The target is a response regulatory domain-containing protein from Flavobacterium, and the sequence used may be just one domain of it. The site runs from a helix with exposed acidic side chains, through a loop and a largely hydrophobic strand, to a second helix. The binder is a nanobody, and both chains are numbered sequentially, without antibody numbering. The structures and effects on binding all come from prediction and are presumably sensible estimates, but none has been measured.

Target sequence: MGAKHHIIVYDTTKGFSSFVKKHFGKTYPIATCTSKKKFSAAQFKSYTICFFIVNDISDLLNLVRLNTLEIPVVVGAASQILDSKIDYVKNERMFALDFSQSKEALLLQLQHYLQVLP

Starting nanobody: QVQLVESGGGLVQAGGSLRLSCAVSGRTDIILLTGWFRQAPGKEREFVAGITWSRGRTYVADSAKGRFTISRDNAKNSVYLQMDSLKPEDTALYYCAAGLILNLFTVDRPSQYDYWGQGTQVTVSS

Co-folded model of the target and the binder:
């Protein structure tokens, strides 16, 4: 399988990473980072796209540490308060997920990002 | 596929108000961002305002701040641009646009938008 992307998913609650593996795991190689303790920004450099879920404030700190990545980072926030704080981290490589829509719409968002991002 | 139809343009005197509407139809479940752009003759298409589809966060160009307000009606799948204190330099063809990606740094770039309406003319006389 000649996959366009090698995906890394940051999600400390594991639900989103399971969802991504279920729907995209046959198409793309997928790695996960589910532990803040094991987080290393250097780990992310070897992938082509990052899906990053912010579940609390400490996840924002790790998102900031990814600010120098050369790959697209697609960011989702668990709450509206956390979503507003992502604005302070934004750069041209960071894209947003809309978590307030259905799972079907979320799947289409992810599929579209995988198709259009380098 | 997504379709956008603008309405509400017209002729108005300086200092007046207009409300533009954009009816969005088709696969609205894939839209992350909508916005208004304008283009005067001989000029490039210019960002006016944007709004995120579900959470409704708004972005307004500096030239429109304090005068224009973007809003969305979820029940009607419609996006609105309320334009107050209109000036002759606001005269342009106004386009509604929708994007399937959302980069918060580049909401003002036409390249972020995948679908475009045909435009509605706004003419502001002095």
């Amino acid at each position: 399988m000649g996959a366009k992307h090698h995906i890394i998913v940051y999600d400390t609650t594991k639900g989103f990473s399971s969802f991504v593996k279920k729907h995209f795991g046959k198409t793309y190689p997928i790695a996960t980072c589910t532990s803040k303790k094991k987080f290393s920004a250097a780990q992310f450099k070897s992938y082509t796209i990052c899906f990053f879920i912010v579940n609390d404030i400490s996840d924002l700190l790790n998102l900031v540490r990814l600010n120098t990545l050369e790959i697209p980072v697609v960011v989702g926030a668990a709450s509206q308060i956390l979503d507003s704080k992502i604005d302070y981290v934004k750069n041209e490589r960071m894209f947003a997920l809309d978590f307030s829509q259905s799972k079907e719409a979320l799947l289409l968002q992810l599929q579209h990002y995988l198709q259009v991002l380098p | 596929q997504v379709q956008l139809v603008e309405s509400g343009g017209g002729l108005v005197q300086a200092g007046g108000s207009l409300r533009l509407s954009c009816a969005v139809s088709g696969r609205t479940d894939i839209i992350l961002l909508t916005g208004w752009f304008r283009q005067a003759p001989g000029k490039e298409r210019e960002f006016v305002a944007g709004i995120t589809w579900s959470r409704g966060r708004t972005y307004v160009a500096d030239s429109a701040k304090g005068r224009f307000t973007i809003s969305r009606d979820n029940a009607k799948n419609s996006v609105y641009l309320q334009m107050d204190s209109l000036k002759p330099e606001d005269t342009a063809l106004y386009y509604c646009a929708a994007g399937l990606i959302l980069n918060l740094f580049t909401v003002d770039r036409p390249s972020q938008y995948d679908y475009w309406g045909q435009g509605t003319q706004v003419t502001v006389s002095s």

At the outset, the nanobody's CDR1 lies against the target helix bearing L108, Q109 and Y113. CDR2 meets the target's D83, D87, D98 and Q101, while CDR3 follows the strand from M94 to A96 and reaches the K90 to E92 loop.

The first step is F105M in CDR3, where the phenylalanine rests on the target's N91 and E92. The variant scores far above the start and becomes the best design so far. Methionine lies against K90 and N91, and its flexible chain probably follows this loop more easily than a rigid ring.

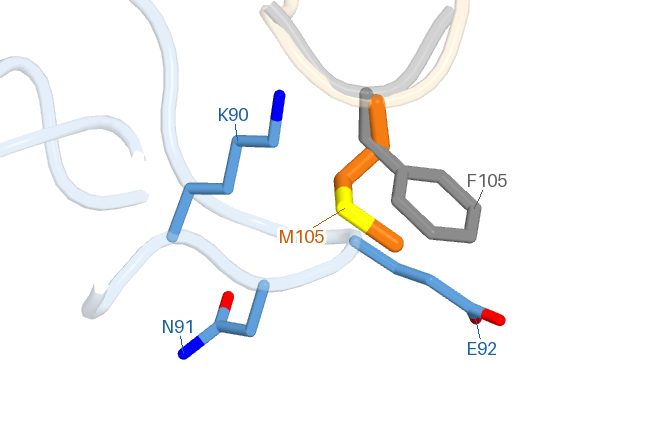
F105M beside the target's K90, N91 and E92, with the old side chain gray, the new one orange and target residues blue. The close-ups each come from a single predicted structure, whose polar contacts are dashed; only those that persist from model to model count as bonds in the text.

Next, D29A removes a CDR1 aspartate that only grazes the target's A105 and L108. The calculation finds little difference, and the substitution is not kept. Alanine makes no lasting contact, so neither residue seems to contribute much.

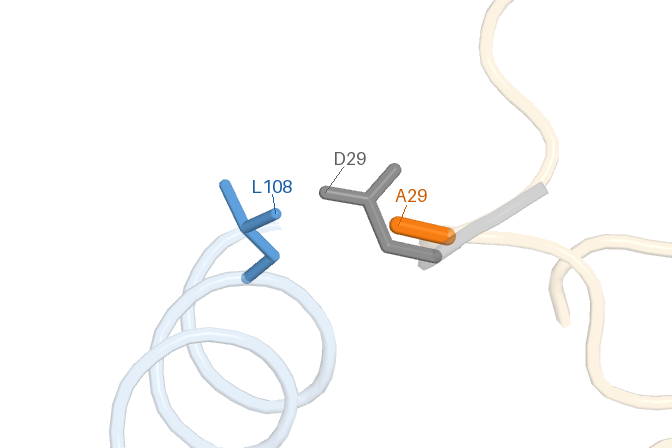
D29A near the target's L108.

L102I alters a CDR3 leucine that packs on the target's A96 and uses its backbone to hydrogen bond with the A96 backbone and with Y113. This variant is predicted to bind worse and is set aside. Isoleucine keeps those interactions, while the binder's L104 gains a backbone bond to M94 and its I30 loses touch with L108. The local contacts do not explain the drop.

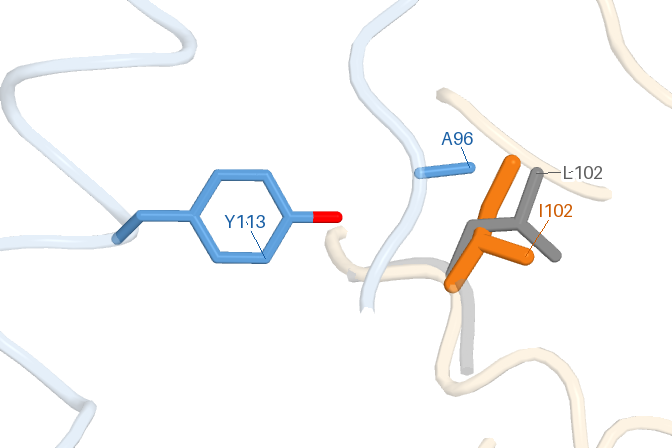
L102I with the target's A96 and Y113.

The following step pairs I30S with N103R. In CDR1, I30 packs on the target's L108; in CDR3, N103 bonds to the E92 backbone and lies against F95. The pair is favored by the calculation and carried forward. Serine has no steady partner, arginine retains the asparagine's contacts, and the neighboring L104 now packs on M94 and F95 and pairs with the M94 backbone. Closer seating of CDR3 on the strand may be the benefit, though neither substitution can be credited alone.

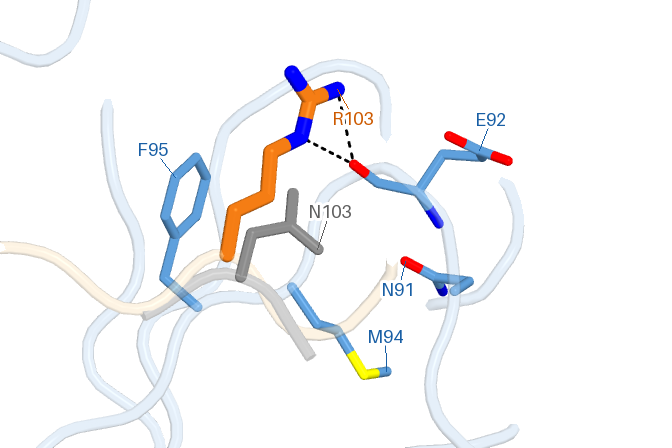
N103R among the target's N91, E92, M94 and F95.

Y59H replaces a CDR2 tyrosine that merely brushes the target's D87 and K90. The result is far inferior by the score, so tyrosine stays. Histidine still skims D87, but the binder's R55 loses its hydrogen bonds to S79 and Q80, and L104 loses one to K90, despite some new packing in CDR3. The tyrosine may support the binding loops more than its slight contacts suggest.

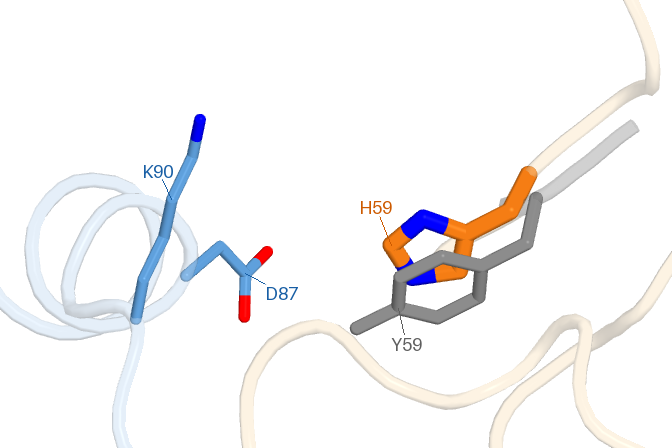
Y59H near the target's D87 and K90.

W53S, R103Q and M105F are then tried together. W53 in CDR2 hardly reaches the target's Q101, R103 contacts the E92 backbone and F95, and M105 lies along K90, N91 and E92. The combination is expected to be a much weaker binder and is dropped. Serine adds hydrogen bonds to D98 and Q101, and glutamine keeps the arginine's contacts, but phenylalanine sits against D87 and K90. L104 loses its hold on K90, and R55 its bond to Q80. The returning ring is a plausible cause, given the first step, although the other substitutions may share the blame.

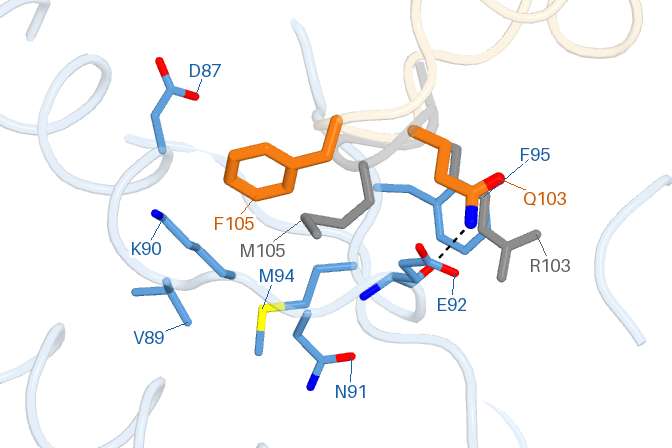
M105F and R103Q with the target's D87, K90, N91, E92 and F95.

Another step combines L32T, L102M and L104W. In CDR1, L32 packs on the target's Q109 and Y113; L102 sits on A96, and L104 rests on K90, M94, F95 and A96. The variant scores far below the best design so far and is discarded. The model cannot place it with confidence, so there are no new contacts to read. Tryptophan may be too bulky for the strand, or threonine too short for the helix, but the effects cannot be separated.

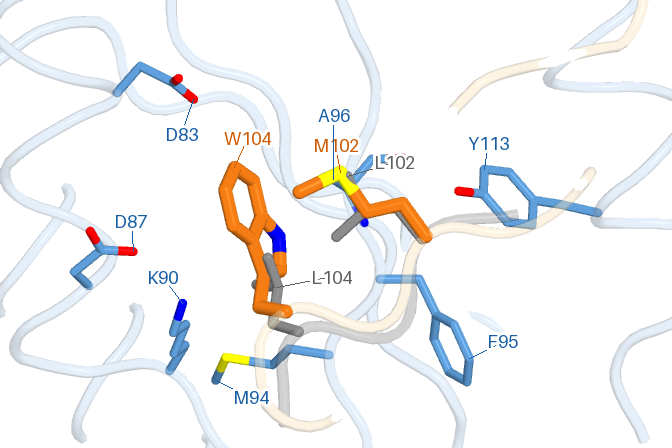
L104W and L102M around the target's K90, M94, F95, A96 and Y113.

D29L, S30I and L102I come next. D29 only skirts the target's Q101, A105 and L108, S30 has no consistent contact, and L102 holds its place against A96 and Y113. This design is superior by the score and becomes the best so far. L29 and the restored I30 both pack on L108, and I102 preserves the leucine's interactions. In CDR2, S54 gains a backbone bond to D98 and packing on Q101, while R57 settles against S84. Since L102I alone was disfavored earlier, covering L108 with hydrophobic side chains is an attractive explanation, though isoleucine may also behave differently in this background.

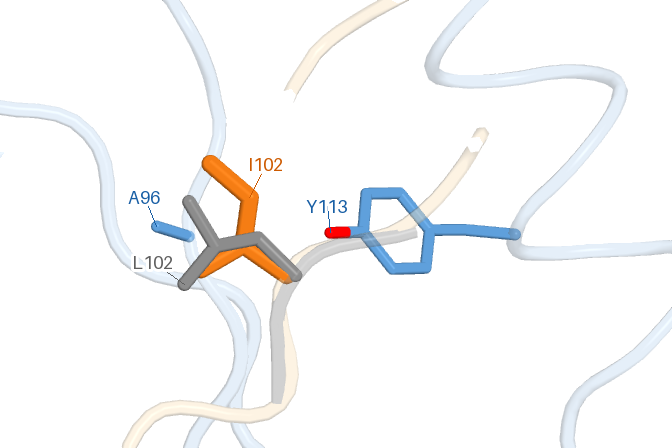
L102I beside the target's A96 and Y113.

The next step makes R55F, R57D and M105Q. The binder's R55 bonds to the backbone of A77 and S79 and packs on S79, Q80 and S100. R57 forms salt bridges with the target's D83 and D87, and M105 covers the K90 to E92 loop. The calculation strongly disfavors the set, which is not kept. No reliable binding mode emerges. Phenylalanine cannot donate the arginine's side-chain hydrogen bonds, and aspartate would face like charges, so losing the arginines is a likely cause.

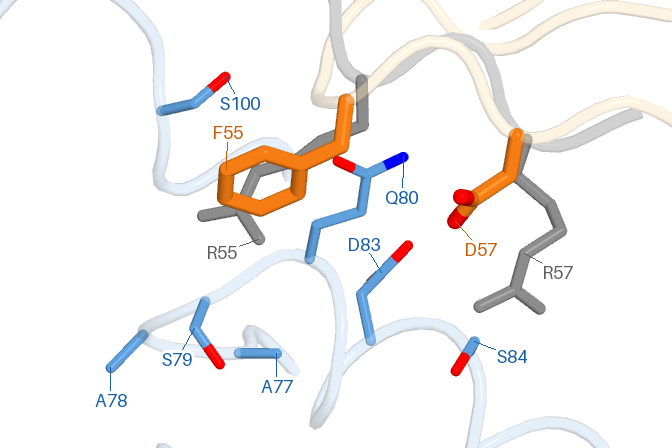
R55F and R57D near the target's A77, S79, Q80, D83, S84 and S100.

S54F, I102V and R103D change a serine that bonds to the target's D98 and touches Q101, the isoleucine on A96, and an arginine lying on F95. Predicted binding is far worse, and all three are rejected. The backbone bonds survive, and each new residue still meets the same partners, but phenylalanine lacks the serine's side-chain bond to D98. An aspartate near the target's E92 could be repelled, though the contacts do not single out a cause.

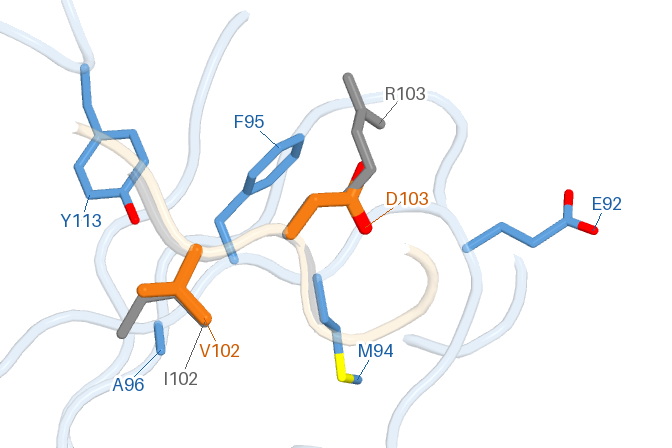
I102V and R103D with the target's E92, M94, F95, A96 and Y113.

S54G on its own strips away the side chain that bonds to the target's D98 and packs on Q101. It scores about level with the best design so far, which stays unchanged. Glycine keeps only the backbone bond to D98, suggesting that the serine hydroxyl is dispensable and that its loss is unlikely to explain the previous step.

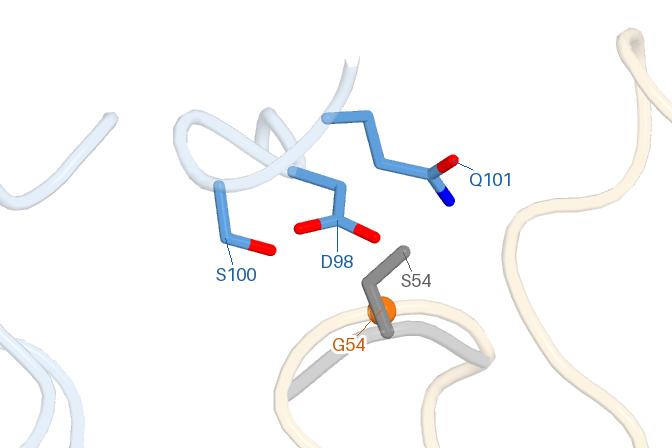
S54G beside the target's D98, S100 and Q101.

S54W, R57Y and Y59D all fall in CDR2, where S54 meets the target's D98, R57 engages D83, S84 and D87, and Y59 lightly touches D87. The variant is expected to be a far weaker binder and goes no further. Its position on the target is uncertain. It trades a positive charge for a negative one near the acidic helix and puts a large ring where a small residue sufficed, either of which could hurt.

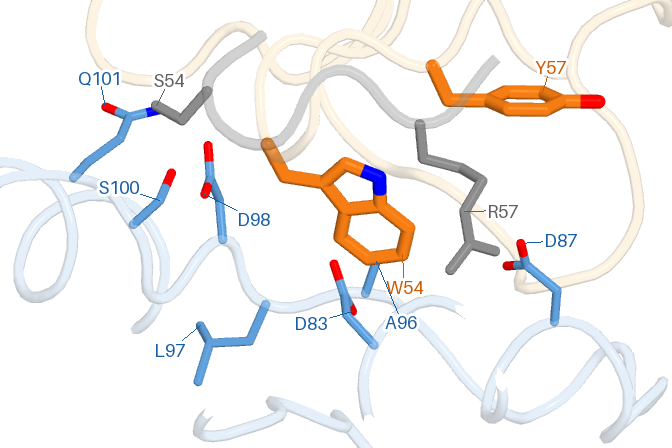
S54W and R57Y near the target's D83, D87, D98 and Q101.

R57A and I102A shorten the arginine paired with the target's D83 and D87 and the isoleucine resting on A96. The pair is greatly inferior by the score and is not adopted. A57 makes no stable contact, and A102 keeps its backbone bonds but no longer packs on A96. The binder's R55 also loses its bond to S79, and I101 its contact with F95. Lost charge pairing and lost packing may both contribute.

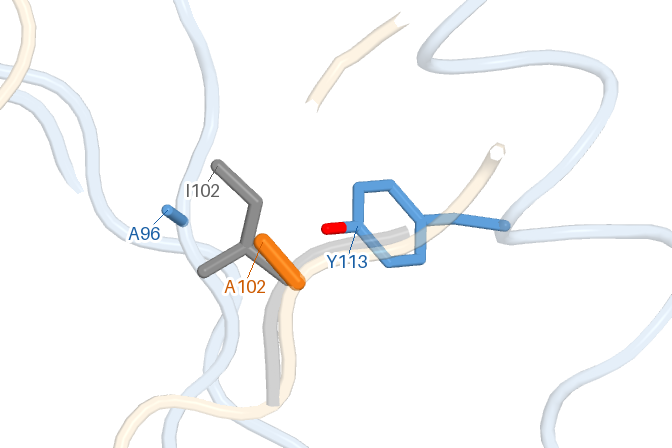
I102A with the target's A96 and Y113.

L32I moves the branch point of the CDR1 leucine that lies on the target's Q109 and Y113. It is disfavored by the calculation, and leucine remains. Isoleucine touches Q109 but misses Y113. Despite new contacts elsewhere, I102 loses its bond to Y113 and R55 its bond to S79. Leucine's shape appears better suited to reaching the target's tyrosine.

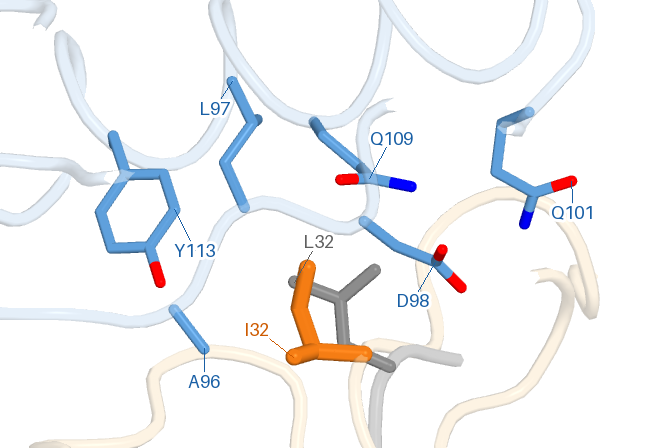
L32I near the target's Q109 and Y113.

L32Y puts an aromatic ring in place of the same leucine on Q109 and Y113. This variant is predicted to bind much worse and is also left behind. The tyrosine packs on the target's D98 and Q109 and bonds to the backbone of A105 and Q109, but it too misses Y113, and the binder's S54 loses contact with Q101. The added hydrogen bonds apparently cannot replace a well-fitted hydrophobic contact.

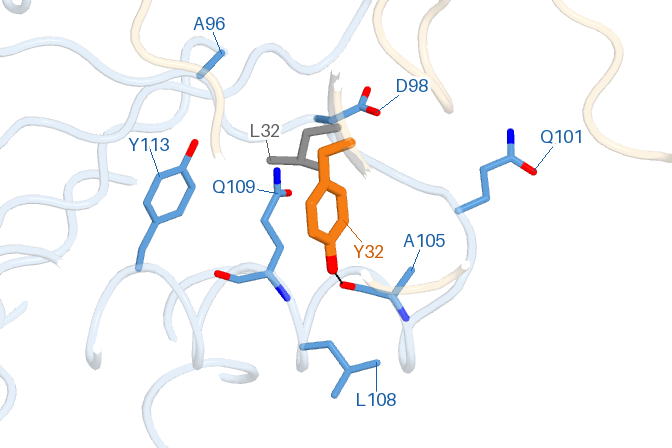
L32Y among the target's D98, Q101, A105, Q109 and Y113.

The best design overall comes from the eighth step and differs from the start by D29L, L102I, N103R and F105M. It scores far above the starting nanobody, and its interface is modelled with confidence.

Final nanobody: QVQLVESGGGLVQAGGSLRLSCAVSGRTLIILLTGWFRQAPGKEREFVAGITWSRGRTYVADSAKGRFTISRDNAKNSVYLQMDSLKPEDTALYYCAAGLIIRLMTVDRPSQYDYWGQGTQVTVSS

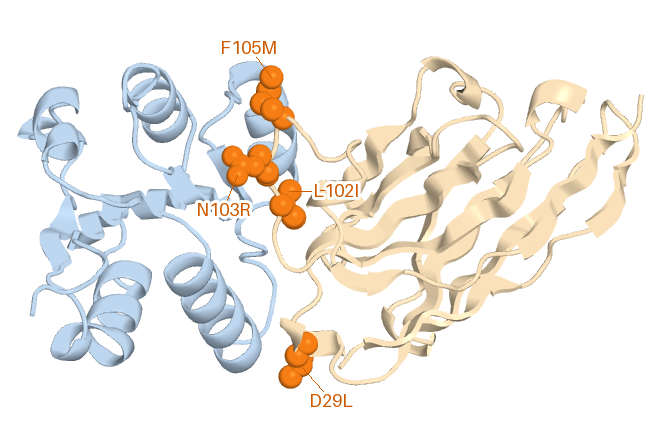
The whole final complex, with the target pale blue, the binder pale orange and the side chains that differ from the start as orange spheres.

For this target, the predictions favor a CDR3 that pairs its backbone with M94 and A96 and covers the strand with aliphatic side chains at binder positions 101, 102 and 104. Methionine is preferred to phenylalanine at 105, and arginine at 103 belongs to the best combination, though it was never tested alone. In CDR1, the clearest preference is for leucine at 32, reaching the target's Y113, while hydrophobic residues at 29 and 30 appear useful against L108.

In CDR2, the predictions favor keeping R55 for the target backbone around S79, R57 for D83 and D87, a small residue at 54 and tyrosine at 59. They argue against isoleucine or tyrosine at 32 and histidine at 59. With less certainty, since these came in combinations, they also discourage acidic residues at 57, 59 or 103, large rings at 54, 55 or 104, and shortening the side chain at 102.